Scientist: The target is PTS lactose/cellobiose transporter subunit IIA from Erysipelotrichales: METYNDRKTEMIHASMQMISHCGEADKRIHEALKKANQDNFTGIEGLLKEAKEFLNQAHLAQSHIIQTSIEQEEEITLLLFHHAQDIYMTKNTELITAEHLVNLYKKICAVKEACLR

The starting minibinder is: SRERFLRHVRRVVEKATPKAARLMLHAVKYAAFDEELLQDIVNVFKDVIDNASLKKAKKLLDMLIYIVSNNPMPQPEIVDLVQYAIDRIKKLS

Predicted starting complex, target first:
Amino acid sequence: METYNDRKTEMIHASMQMISHCGEADKRIHEALKKANQDNFTGIEGLLKEAKEFLNQAHLAQSHIIQTSIEQEEEITLLLFHHAQDIYMTKNTELITAEHLVNLYKKICAVKEACLR
Amino acid sequence: SRERFLRHVRRVVEKATPKAARLMLHAVKYAAFDEELLQDIVNVFKDVIDNASLKKAKKLLDMLIYIVSNNPMPQPEIVDLVQYAIDRIKKLS
């Protein structure tokens, strides 16, 4: 009884932390892309670094759940946790893509500056 | 520790059951963007495949197919393990 409630609560908490950290990363990623689209590159490196740090926190938030699951061969059946892992994976991919897009915006901006000379 | 975790990962992979596949799905997702941990897991799979009987290699292939099928963003290293298991099966057949 107590063990069941404690374990489920731990998984719900970890899942909610993962989702929350991914949301904070999402805010920084979108802000960085918005600025880059406006040819404003000030602070973008800092925003993307913050996004990466939030995704590292999402990684850490699930660490104990995964380690316990493997050690004790305890399946993870909570749909919320499955969902949180998929969000974590997609936001990491989004950050990688955003880094490439920012670099592309920089190249476009540099070409435009060269053409206006 | 990382070493303790990987010892348990090896034990789970060696069982090569449907339950092991479900457990390993979440471990692979957890490790997806941790390059060192992902490579360590990949190396565990390769070692287990290299020492597998034909029957075990087929179960390991089924496990890897499950993991890739249920991962929205499968890492290339994990996808490559599918072919690695196929190659082992061909060698033993």

Colleague: All structures here are computed, and every verdict on binding comes from a prediction about the interface, not a measurement.

Scientist: What do H8S and V12L do in the binder's first helix?

Colleague: H8 rests against target I70 and E71, and V12 against target E73. This mutant is expected to be a weaker binder, so the start remains the incumbent. No reliable pose emerges to explain why.

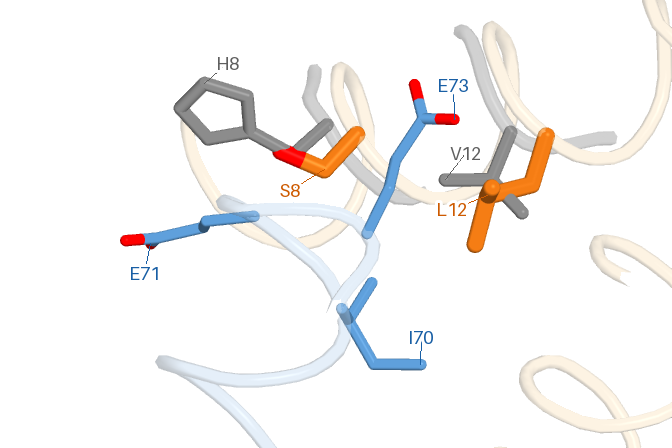
Binder substitutions H8S and V12L near target I70, E71 and E73, with old side chains gray, new ones orange and target residues blue. Throughout, dashed lines are the polar contacts of just the one model drawn; the text follows the consensus of the predictions, so the two can differ.

Scientist: And L38I with E77G, in the third and fifth helices?

Colleague: Neither original residue steadily touches the target. Predicted affinity decreases. The replacements make no lasting contact either, though glycine might loosen its helix.

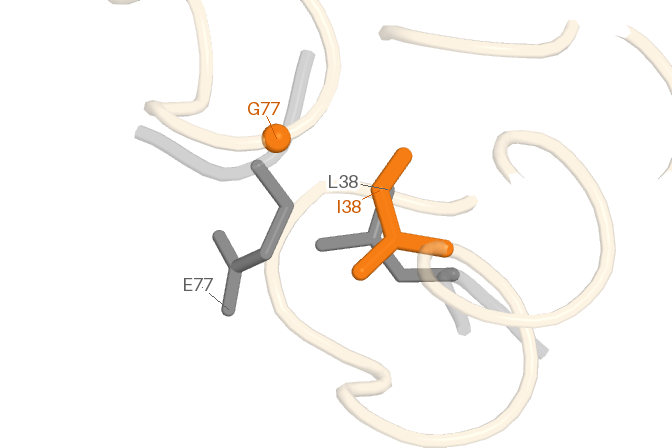
L38I and E77G, with no target residue close enough to draw.

Scientist: What if V12L is paired with K29R, in the second helix?

Colleague: Besides V12's contact with target E73, this involves K29, which lies against target Q85 and M89 and forms a salt bridge with D86. The pair is predicted to be very damaging, and the pose is uncertain. Both V12L mutants fare poorly, hinting that leucine is too bulky there.

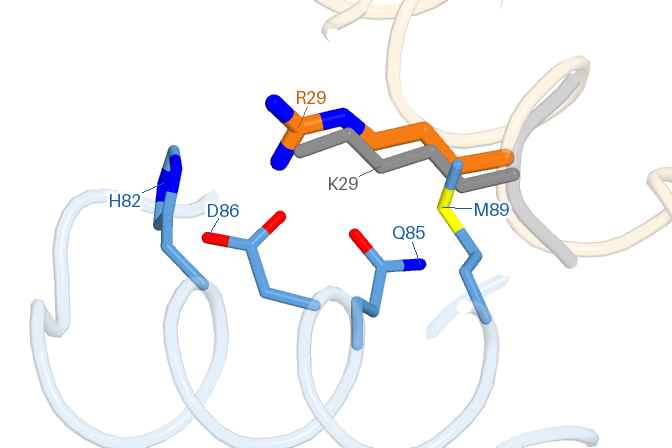
K29R beside target H82, Q85, D86 and M89.

Scientist: How about H8I with the loop substitution N71E?

Colleague: H8 meets target I70 and E71, while binder N71 grazes target M89. These are predicted to destabilize the complex greatly, leaving no trustworthy pose. Perhaps the added glutamate is unwelcome on this acidic face.

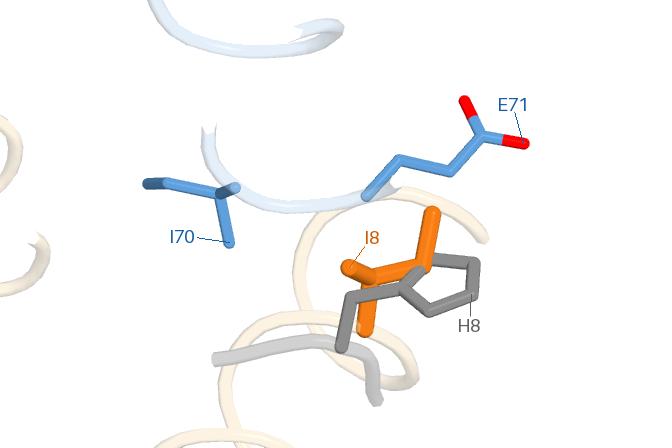
H8I beside target I70 and E71.

Scientist: And H8S with A20S?

Colleague: H8 sits on target I70 and E71; A20, in the second helix, has no steady partner. The pair is predicted to be harmless but brings no gain, so the incumbent stays. S8 keeps both neighbors, although binder R11 stops packing against target E73. The histidine ring seems dispensable, casting more suspicion on V12L.

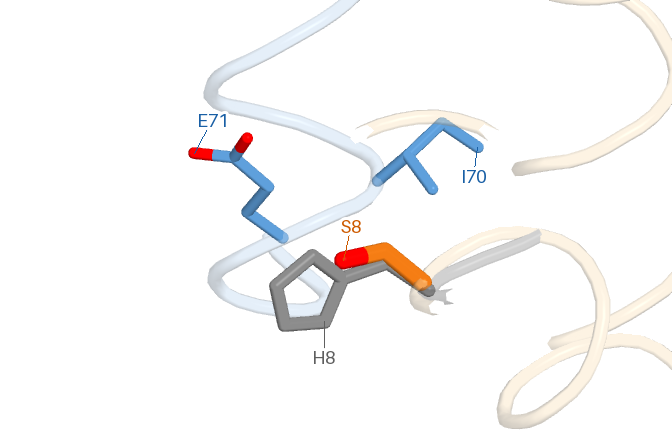
H8S beside target I70 and E71.

Scientist: What about R22Y, Y30L, N71G and M73F?

Colleague: R22 pairs with target E75. Y30 lies across target H59, Q62, S63 and I66, hydrogen bonding to S63 and, through its backbone, H59. Binder N71 brushes target M89, and binder M73 touches T93. Predicted affinity decreases sharply, with no dependable pose. Losing the salt bridge or the tyrosine's ring and hydroxyl could matter, but neither is isolated.

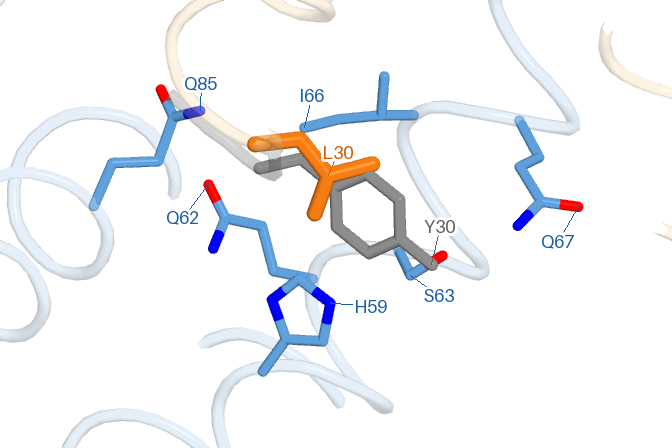
Y30L among target H59, Q62, S63 and I66.

Scientist: Suppose we take H8A, H26Q, A57L and N71L?

Colleague: H26 nestles against target I76, H82 and Q85, hydrogen bonding to the latter two. H8 touches target I70 and E71, N71 skims M89, and A57 has no steady partner. The set is predicted to be very harmful, and its placement is unresolved. Glutamine may be a poor stand-in for H26's flat ring, though the other substitutions could contribute.

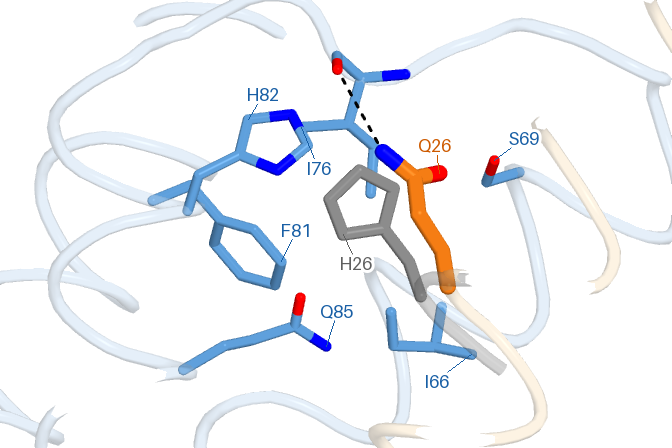
H26Q among target I76, F81, H82 and Q85.

Scientist: And L23V with F33Y?

Colleague: L23, in the second helix, leans on the target's E73, E74 and E75 loop. F33, just past that helix, covers target M89, N92 and I96. This is expected to be a weaker binder, with no convincing pose. Tyrosine's hydroxyl may suit the largely greasy patch poorly, or valine may weaken the helix.

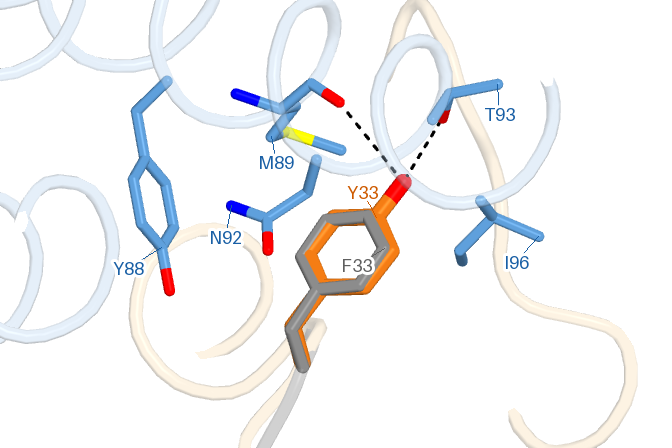
F33Y beside target Y88, M89, N92 and I96.

Scientist: What happens with R11E, K19R, D34N and M73S?

Colleague: R11 forms a salt bridge with target E73 and hydrogen bonds to the backbone of I70 and E71. K19 contacts target E73 and E75, D34 grazes H59, and M73 touches T93. Predicted affinity decreases steeply. The pose is unreliable, but placing glutamate among the target's glutamates plausibly causes repulsion.

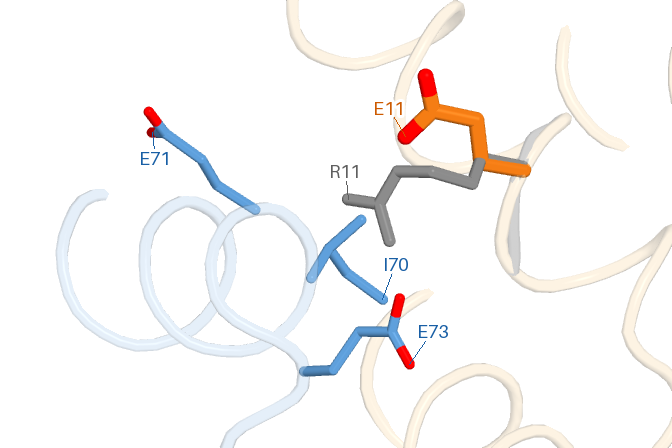
R11E near target I70, E71 and E73, with the mutant laid onto the earlier design's pose.

Scientist: How does K29R fare with I65K?

Colleague: K29 contacts target Q85, D86 and M89; I65, in the fourth helix, has no steady target contact. The mutant is expected to be a much stronger binder and becomes the incumbent, carrying both forward. R29 keeps the salt bridge and adds hydrogen bonds to target Q85 and the H82 backbone, while binder H26 loses a hydrogen bond to Q85 and picks up F81. Arginine's extra donors may help, but so might K65, indirectly.

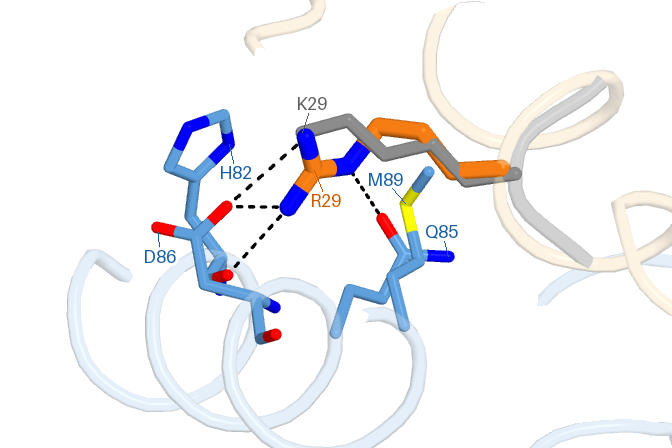
K29R beside target H82, Q85, D86 and M89.

Scientist: What about L23E, H26R, Y30E and F33S?

Colleague: L23 touches the target's acidic loop, H26 its I76, F81 and Q85, Y30 the stretch from H59 to I66, and F33 the M89 patch. The set is predicted to be tolerated, with no gain, and the incumbent stays. However, the binder adopts a different pose in which none of these positions steadily touches the target, so this says little about their original roles.

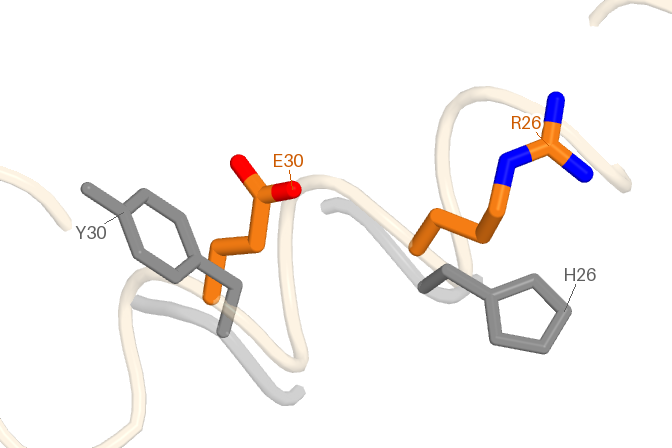
Y30E and H26R, with the old binder laid onto the new pose and no target residue close enough to draw.

Scientist: And H8S with D40S, V79Q and I89V?

Colleague: Only H8 has steady partners, target I70 and E71; the others sit in the third and fifth helices. The combination is predicted to stabilize the complex greatly, and this new incumbent keeps all four. S8 holds the same neighbors, binder A32 gains target M89, and F33 gains Y88. Since H8S with A20S looks neutral, the other substitutions may adjust how the helices sit, but none is isolated.

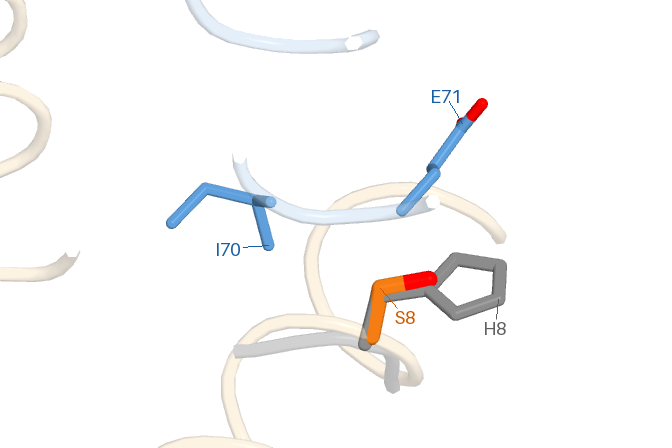
H8S beside target I70 and E71.

Scientist: What do S8F, R11H, A27V and A32L do?

Colleague: S8 touches target I70 and E71, R11 bonds to E71 and E73, A27 touches I70, and A32 touches M89. They are predicted to be harmful, so none is kept. F8 and V27 retain their neighbors, but H11 loses hold of the target and L32 scarcely reaches M89. The missing salt bridge is a plausible cause.

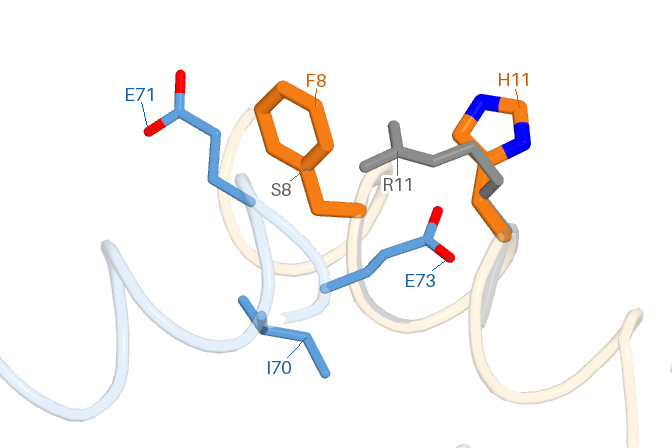
S8F and R11H near target I70, E71 and E73.

Scientist: And R29Y with F33Q?

Colleague: R29 pairs with target D86 beside Q85 and M89, and F33 covers target Y88, M89, N92 and I96. This is expected to be a far weaker binder. Y29 keeps its neighbors but cannot form the salt bridge, and Q33 shifts toward target L55 and H59. Both losses, charge pairing and hydrophobic cover, probably matter.

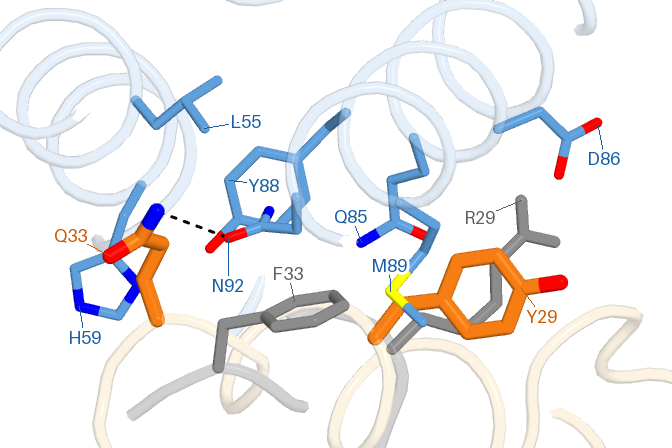
F33Q and R29Y near target L55, H59, D86, Y88 and M89.

Scientist: How about A27I with F33M?

Colleague: A27 touches target I70, and F33 spans the patch from Y88 to I96. Predicted affinity decreases greatly. I27 adds target I66, but M33 retains only N92. A flexible chain may not replace the broad ring, and isoleucine may crowd the interface.

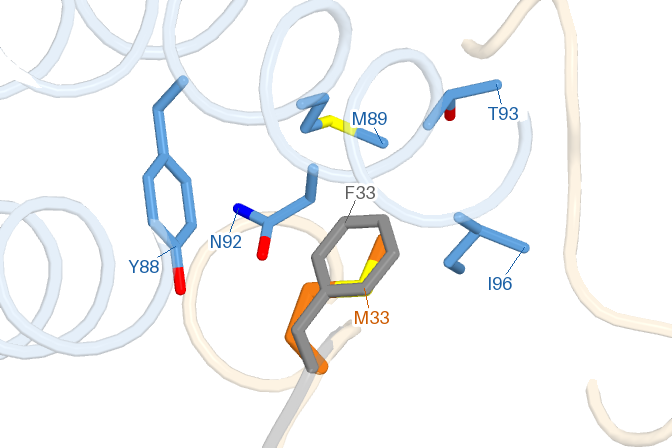
F33M near target Y88, M89, N92 and I96.

Scientist: And F33M with L23Y?

Colleague: F33 covers that same patch, and L23 lies along target E73, E74 and E75. The pair is predicted to be severely damaging. Y23 hydrogen bonds to the E73 backbone, but binder K19 loses that bond. M33 moves toward target L55 and H59, leaving M89 and I96. It abandons those residues in both mutants, suggesting phenylalanine fits better.

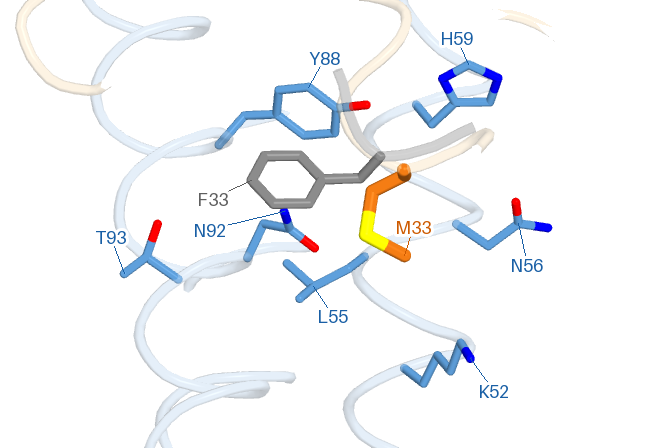
F33M near target L55, H59, Y88 and N92.

Scientist: What about R22S with R29K?

Colleague: R22 and R29 form salt bridges with target E75 and D86, respectively. The pair is predicted to be harmless, without displacing the incumbent. S22 hydrogen bonds to E75, and K29 keeps the bridge to D86. Lysine therefore seems sufficient, which cautions against crediting the earlier gain to K29R alone.

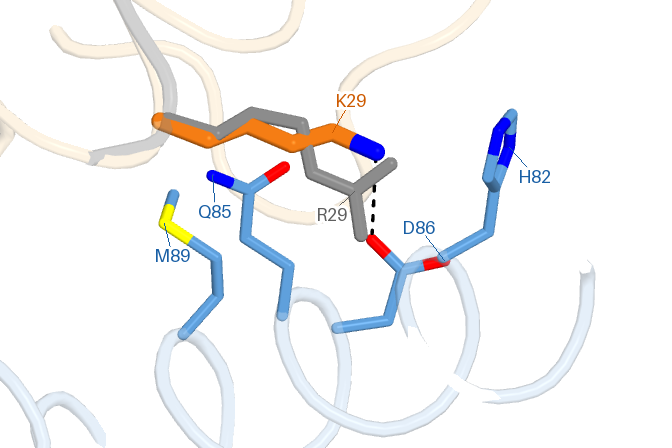
R29K beside target H82, Q85, D86 and M89.

Scientist: Which design is best overall?

Colleague: The one carrying H8S, K29R, D40S, I65K, V79Q and I89V, expected to be a much stronger binder than the start, with a confidently modelled interface: SRERFLRSVRRVVEKATPKAARLMLHAVRYAAFDEELLQSIVNVFKDVIDNASLKKAKKLLDMLKYIVSNNPMPQPEIQDLVQYAIDRVKKLS

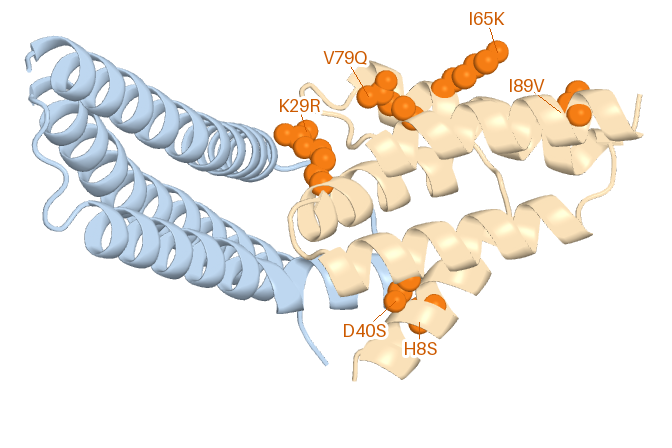
The final complex, with the target pale blue, the binder pale orange and side chains that differ from the start as orange spheres.

Scientist: So what does this target want from a binder?

Colleague: The predictions favor positive side chains facing its acidic ones: binder R4, R11, K15 and K19 around target E71, E73 and E75, and arginine or lysine at 29 for target D86. They favor keeping F33 over target M89 and I96, with Y30 and H26 alongside and F5 on target I66 and I70, though these roles are inferred from contacts and combined substitutions. Serine serves at binder positions 8 and 22, and positions without target contacts deserve attention too.

In this pose, the predictions argue against removing the positive charge at 11 or 29, replacing F33, or enlarging V12 and A27.